# Mutating a minibinder against a Tox-REase-5 domain-containing protein

Target, from Cyanophyceae: MFNNIGDCIMIGQLFTTGIGIYQMYPGDDNKWIAQVDFEDESHAQLGGVKGTLATKYGDNLLESVKTVKQDAQNLGIRMLTLPDTKFKLYVKRLFVDKTEVWKQIEGVAQELDLEVVSCLPE

Starting binder: SGIEKLIKSLEALLEYVKKVREKDPEIEKMIEKAKKQVEEHIDNPDVKFIAMNQLKVMEKAYKYGQIDILIEVIENSINTLKVILAAQ

In silico complex, binder last:
């Protein structure tokens, strides 16, 4: 019994600042992973710990981002924003860097009131 | 515990994927074994939900040959389970 309570409490203490997206492979603009990552500040002294609480593969970026956000909220993760900032949409991988892909990403960000942050190499 | 067994299975999967670094039917078998371990040995419904979704994404990354994504998802999954385990 105590383990179930401990698991719920620990999950609910985690924070996230955004949602990461990955394009799954070249030439397929609609195969995406969306995920909510966390960083556990209680372990920062040991070099920090990063993990993924909610993740979703899908062929509709907007629905994947909405789903993974809802899953994280259902798990009790806190959606942390700093004053005067928006929750982030982190673009972690694109195989095809073209205008149509960025229009799709920006459309999702606008609909969900997210700030697009490019984490792409280069 | 069931979480510890799953962590060990995922660590073995990570080691194997890093060794072969390409599609290999054994990877799919190891992911399927991990799914069974979650269903059989993880009682906490939140932990079960987290783990199953992670494994589904691993399966898709494997299917599409995205080995670098597969490695990252496995590493993040292990870290997540270790944090959960430490809370117990």

All structures and outcomes here are computed predictions, not laboratory measurements.

## Proline in place of Glu28, asparagine in place of Asp68

Is a colleague right that these binder mutations weaken binding relative to the parent, the best design so far?

Prediction: Yes, and no reliable pose emerges. Asp68, in helix 4, forms a salt bridge with target Arg93 that neutral asparagine cannot. Glu28 has no steady target contact, but proline could disrupt helix 2, so either mutation may be responsible.

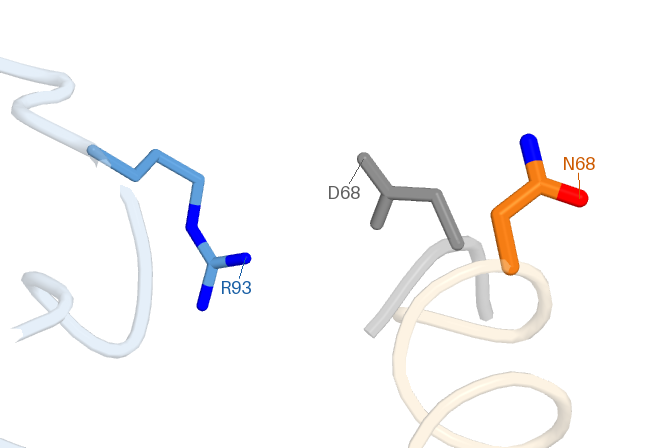
Asparagine in place of Asp68 near target Arg93, with the old side chain gray, the new orange and target residues blue. Dashes in these pictures mark polar contacts in a single prediction; the text goes by what most predictions agree on, which may be fewer bonds.

## Glutamate in place of Gln66

Is this mutation enhancing, neutral or detrimental for affinity?

Prediction: Detrimental, leaving the pose uncertain. Loop residue Gln66 packs against target Met24 and Phe95 and hydrogen-bonds to Arg93 and Met24's backbone. Glutamate cannot donate a hydrogen bond, which may outweigh any attraction to Arg93.

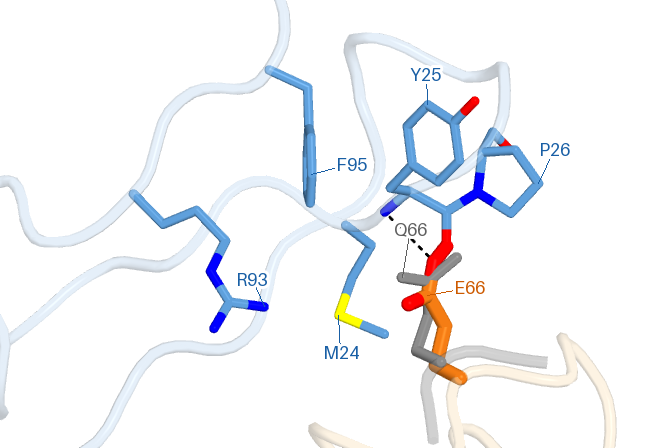
Glutamate in place of Gln66, with target Met24, Arg93 and Phe95.

## Histidine in place of Tyr64

Does this hurt or help binding?

Prediction: It helps, and this design becomes the parent. Tyr64, in helix 3, lies against target Tyr25 and Tyr57, hydrogen-bonding to the latter. Histidine keeps these contacts and adds a hydrogen bond to Tyr25, suggesting that a smaller polar ring fits well.

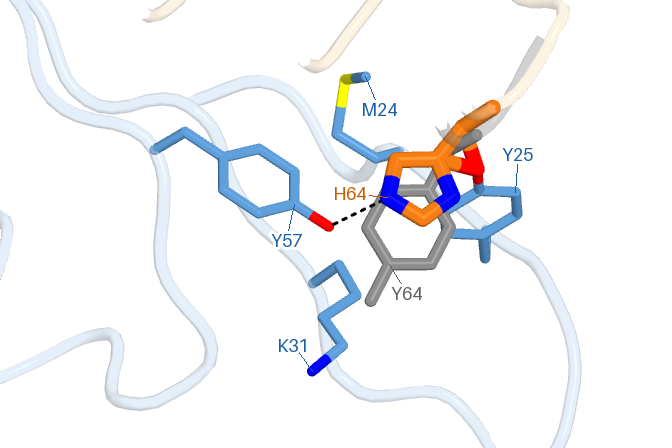
Histidine in place of Tyr64, with target Tyr25 and Tyr57.

## Serine in place of Asn79, alanine in place of Gln88

Does this pair undermine the parent's binding?

Prediction: Yes, severely, with no dependable pose. Asn79, in helix 4, only grazes target Val49 and Lys50, and terminal Gln88 has no steady contact. Such sparse contacts do not explain the loss.

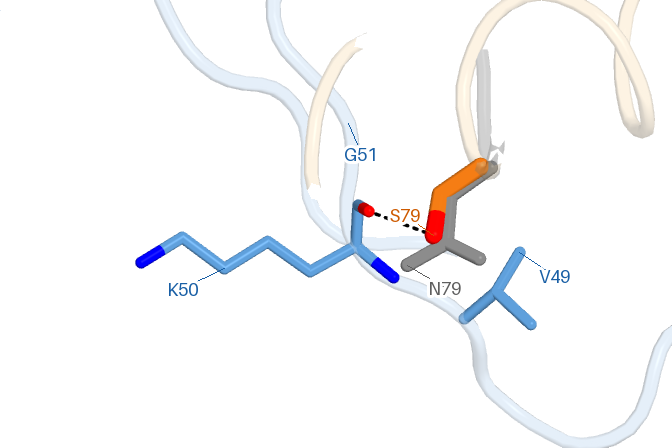
Serine in place of Asn79, with target Val49, Lys50 and Gly51.

## Glutamine in place of Ala61, methionine in place of Glu72

Does this design bind more poorly, as a colleague suspects?

Prediction: Yes, far more poorly, and its placement is uncertain. Methionine cannot reproduce Glu72's hydrogen bond from helix 4 to target Tyr22. Glutamine might also crowd target Met24, which Ala61 brushes from helix 3.

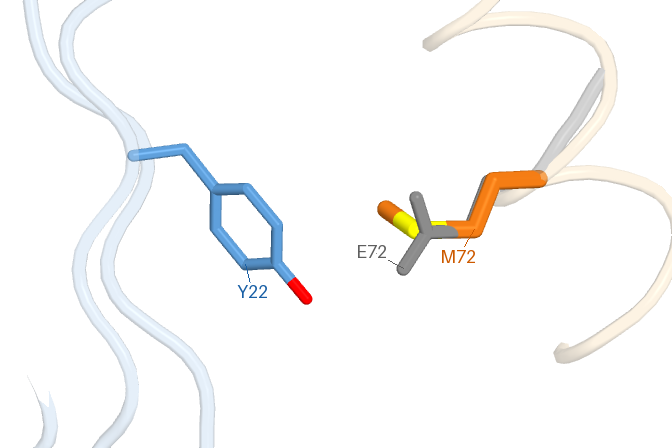
Methionine in place of Glu72, overlaid on the parent's pose, with target Tyr22.

## Glutamine in place of Ile84

Is the effect on affinity enhancing, neutral or detrimental?

Prediction: Detrimental, without a trustworthy pose. Ile84, in helix 4, makes only slight contact with target Ile11, so the interface offers little explanation. A polar residue might disturb the binder's own packing.

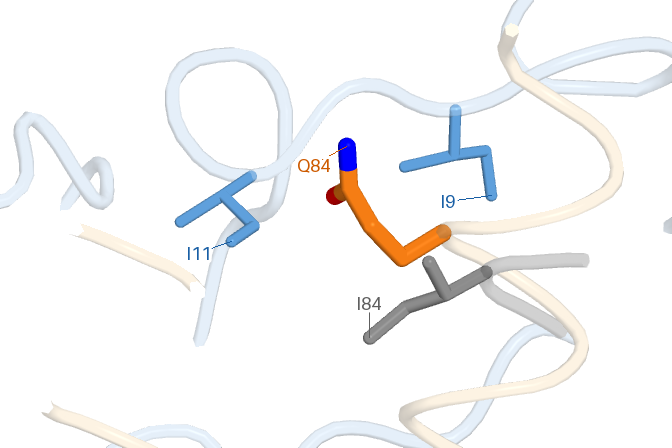
Glutamine in place of Ile84, with target Ile9 and Ile11.

## Methionine in place of Ile69

Is binding helped or hurt?

Prediction: Badly hurt, with no settled pose. Ile69, in helix 4, rests against target Met24 and Arg93. Methionine is also hydrophobic, so isoleucine's particular shape probably matters.

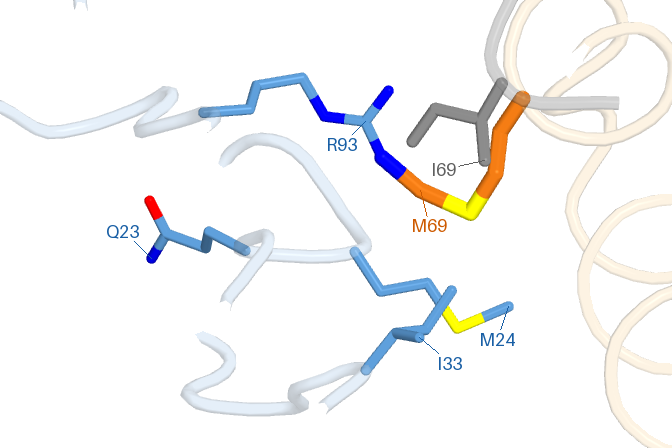
Methionine in place of Ile69, with target Met24, Ile33 and Arg93.

## Phenylalanine in place of Val83

Does this compromise the parent's binding?

Prediction: Yes, and the pose becomes unreliable. Val83, late in helix 4, sits against target Phe38 and Asp40, where an aromatic ring may be too bulky.

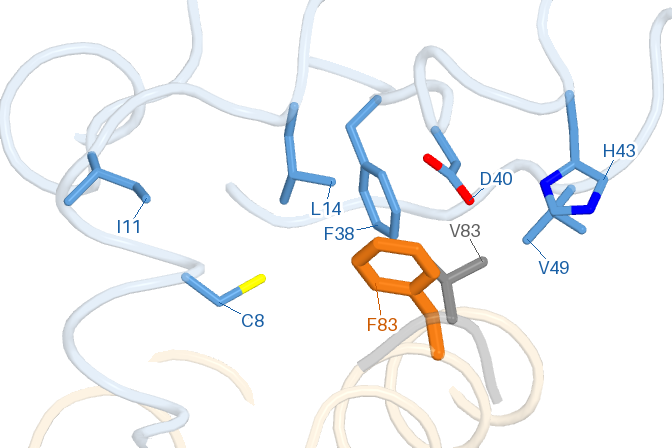
Phenylalanine in place of Val83, with target Leu14, Phe38 and Asp40.

## Phenylalanine in place of Asp68, valine in place of Ile69

A colleague expects weaker binding from this pair; do you agree?

Prediction: Binding is weaker, with no clear pose. Phenylalanine removes the charge that pairs with target Arg93, while valine shortens the side chain against target Met24 and Arg93. Their effects cannot be separated.

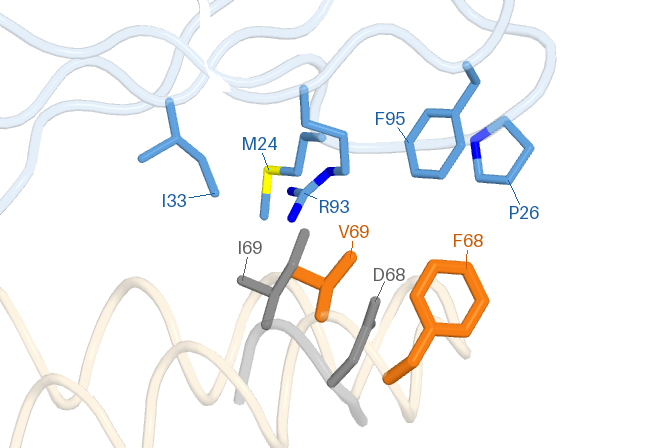
Phenylalanine in place of Asp68 and valine in place of Ile69, with target Met24 and Arg93.

## Lysine in place of Val57, leucine in place of Ile84

How would you classify this pair's effect on affinity?

Prediction: Strongly detrimental, and the pose is unresolved. Val57, in helix 3, nestles against target Ile33, Thr55 and Lys56, where lysine could bring crowding and repulsion. The change at Ile84, which skims target Ile11, may also contribute.

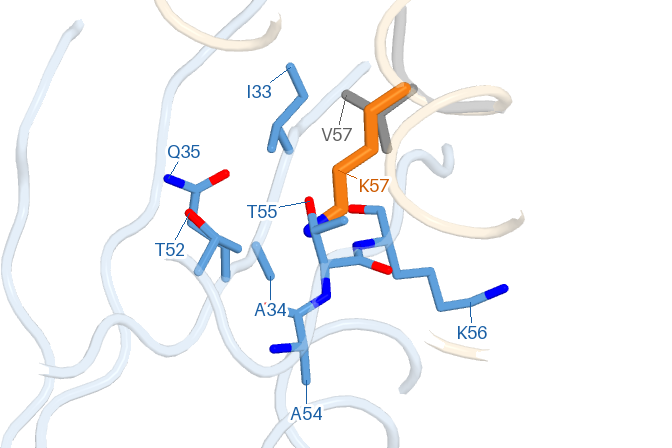
Lysine in place of Val57, overlaid on the parent's pose, with target Ile33, Thr55 and Lys56.

## Methionine in place of Val73, lysine in place of Asn76

Do these mutations hurt or help binding?

Prediction: They help greatly, and join His64 in the new parent. On helix 4, Val73 has no steady contact, whereas methionine reaches target Tyr22 and Gln35. Asn76 only brushes target Gln35, Gly51 and Thr52; lysine packs against Asp37, Lys50 and Gly51 and forms a salt bridge with Asp37, despite the like charge of nearby target Lys92.

Binder His64 also gains contact with target Lys31. Both longer side chains seem to bridge gaps to the target's strands, though neither can be credited alone.

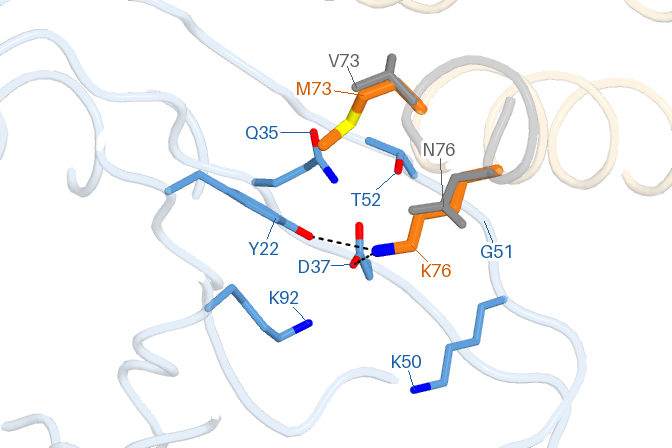
Methionine in place of Val73 and lysine in place of Asn76, with target Tyr22, Gln35, Asp37 and Lys92.

## Lysine in place of Phe49

Does this undermine what the parent does well?

Prediction: Yes, substantially. Phe49, in helix 3, lies against target Asp71. Lysine forms a salt bridge there, but binder Val57 loses contact with target Lys56. The charge pair apparently cannot replace the ring's packing.

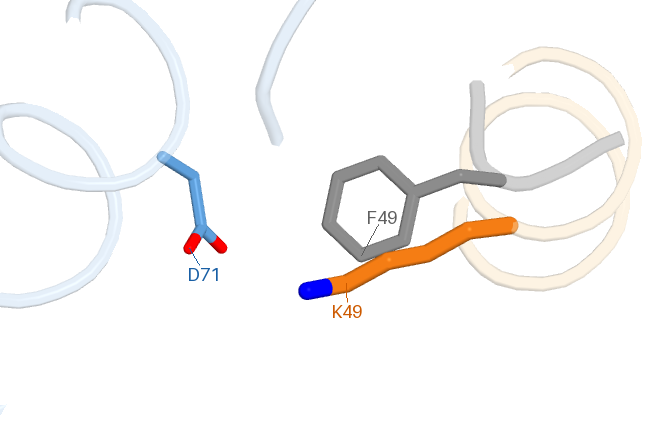
Lysine in place of Phe49, with target Asp71.

## Tyrosine in place of Lys60

Is a colleague correct that this design binds less well?

Prediction: Yes, much less well. Lys60, in helix 3, packs against target Tyr57. Tyrosine also reaches target Met24 and Ile33, but binder His64 loses its packing and hydrogen bond with Tyr57, and binder Val57 loses target Lys56. The ring seems to displace useful neighbors.

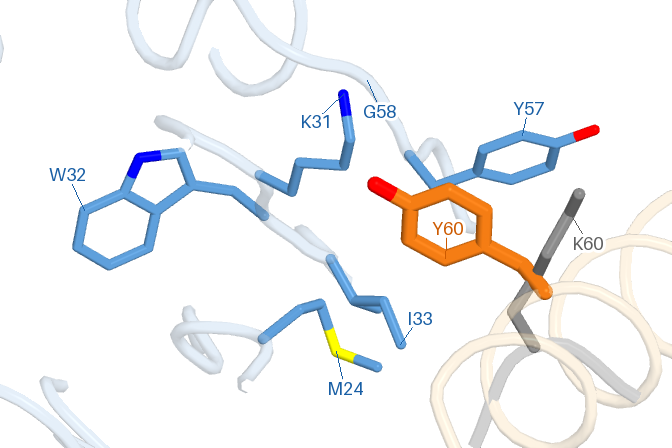
Tyrosine in place of Lys60, with target Met24, Ile33 and Tyr57.

## Aspartate in place of Asn53, glutamate in place of Lys60

Are these mutations enhancing, neutral or detrimental for affinity?

Prediction: Detrimental. Asn53, in helix 3, scarcely meets target Thr55. Aspartate gains a salt bridge with target Lys56 but sits near target Asp71, where repulsion may offset it. Glutamate keeps position 60 against target Tyr57, though its reversed charge could also matter.

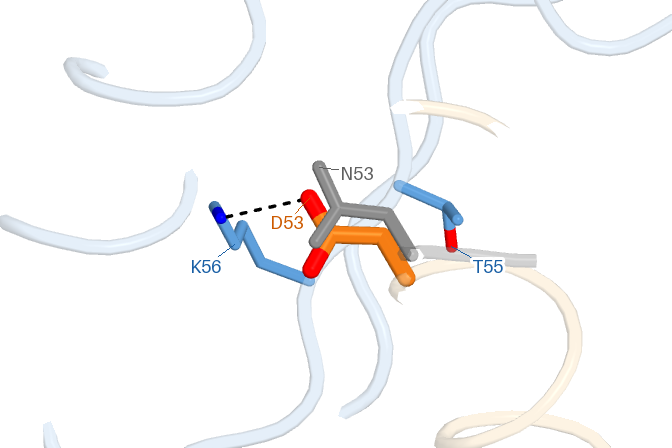
Aspartate in place of Asn53, with target Thr55 and Lys56.

## Tryptophan in place of Ile50

Does binding benefit or suffer?

Prediction: It suffers greatly. Ile50, in helix 3, contacts target Ile5 and Leu75. Tryptophan keeps Leu75, loses Ile5 and hydrogen-bonds to the target backbone at Thr52 and Leu53. Binder Gln54 switches its hydrogen bond from Thr52 to Thr55, while binder Phe49 and Val57 lose contacts. Despite gains elsewhere, the bulky ring appears to shift the helix unfavorably.

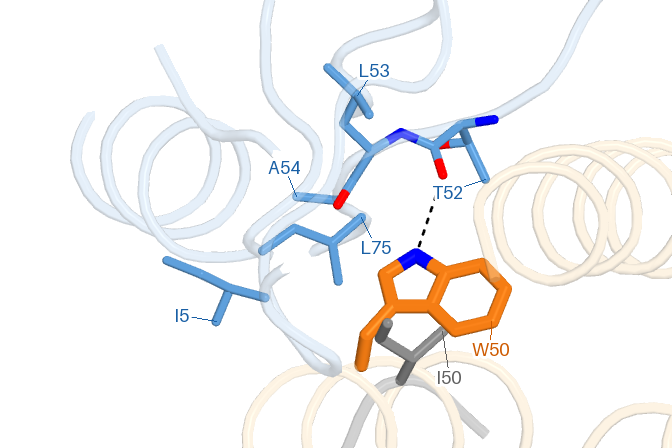
Tryptophan in place of Ile50, with target Ile5, Thr52, Leu53 and Leu75.

## Aspartate in place of Asn53, glutamine in place of Met73

Does this pair erode the parent's binding?

Prediction: Yes, sharply. Aspartate again pairs with target Lys56. Glutamine trades methionine's packing against target Tyr22 and Gln35 for a hydrogen bond to Gln35, and binder Val57 and His64 each lose a contact. Lost packing plausibly outweighs the polar gains, but neither mutation is tested alone.

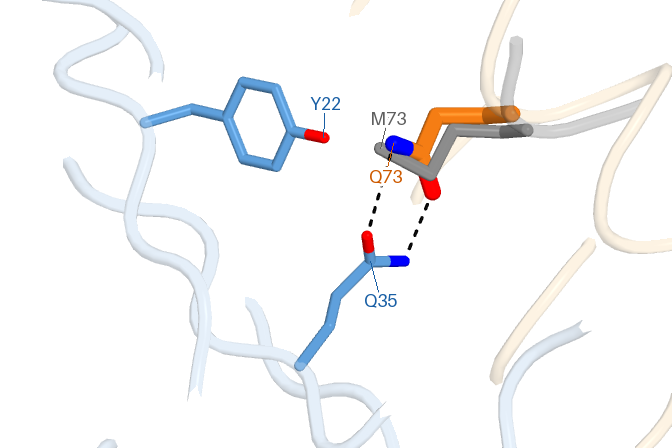
Glutamine in place of Met73, with target Tyr22 and Gln35.

## Phenylalanine in place of Asn53

Would you share a colleague's view that this weakens binding?

Prediction: It does, by a wide margin, leaving no credible pose. Asparagine makes only glancing contact with target Thr55, but that need not mean there is room for a ring.

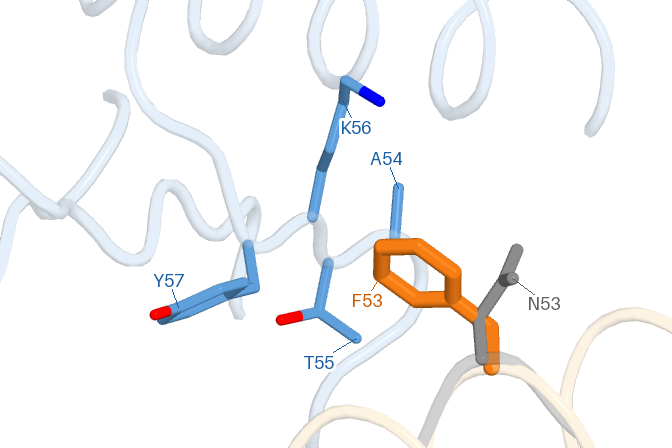
Phenylalanine in place of Asn53, overlaid on the parent's pose, with target Thr55 and Lys56.

## Methionine in place of Val57

Is affinity enhanced, unchanged or reduced?

Prediction: Greatly reduced. Methionine keeps valine's contacts with target Ile33, Thr55 and Lys56 and adds Tyr57. However, binder Met73 leaves target Tyr22 and Gln35 for Ile33, suggesting that extra length here disturbs packing next door.

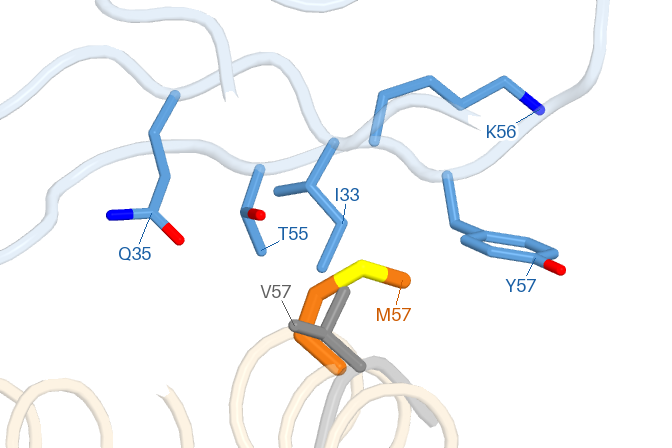
Methionine in place of Val57, with target Ile33, Thr55, Lys56 and Tyr57.

## What the target wants from a binder

The best design carries histidine in place of Tyr64, methionine in place of Val73 and lysine in place of Asn76. It has a confidently modelled interface and is predicted to bind far better than the starting binder.

Final sequence: SGIEKLIKSLEALLEYVKKVREKDPEIEKMIEKAKKQVEEHIDNPDVKFIAMNQLKVMEKAYKHGQIDILIEMIEKSINTLKVILAAQ

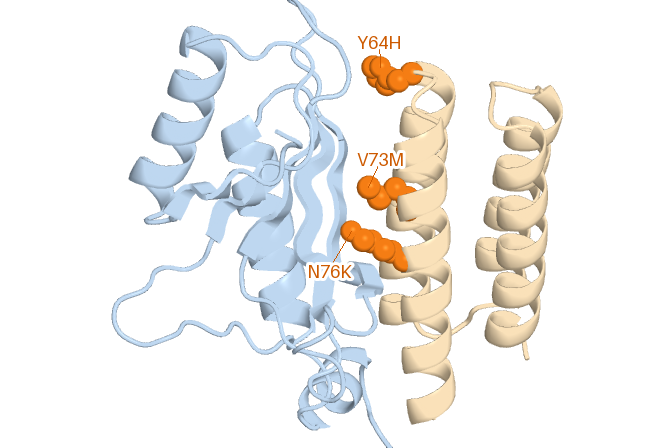
The final complex, with the target pale blue, the binder pale orange and mutated side chains as orange spheres.

On binder helix 3, the predictions favor an aromatic ring at 49 against target Asp71, compact branched residues at 50 and 57 against Ile5, Leu75 and Ile33, and lysine at 60 with histidine at 64 beside target Tyr57. Binder Gln54 hydrogen-bonds to the target's Thr52 backbone, and the loop favors neutral Gln66 beside target Met24 and Arg93.

On helix 4, they favor isoleucine at 69 against target Met24, valine at 83 against Phe38, and a long hydrophobic residue at 73 together with a positive one at 76, reaching target Tyr22, Gln35 and Asp37. Binder Asp68 and Glu72 appear worth keeping for target Arg93 and Tyr22, although they are only changed in paired mutations.

The predictions disfavor added bulk at binder positions 50, 53, 57, 60 and 83, and a polar residue at 84. New salt bridges or extra contacts tend not to pay when they cost existing packing.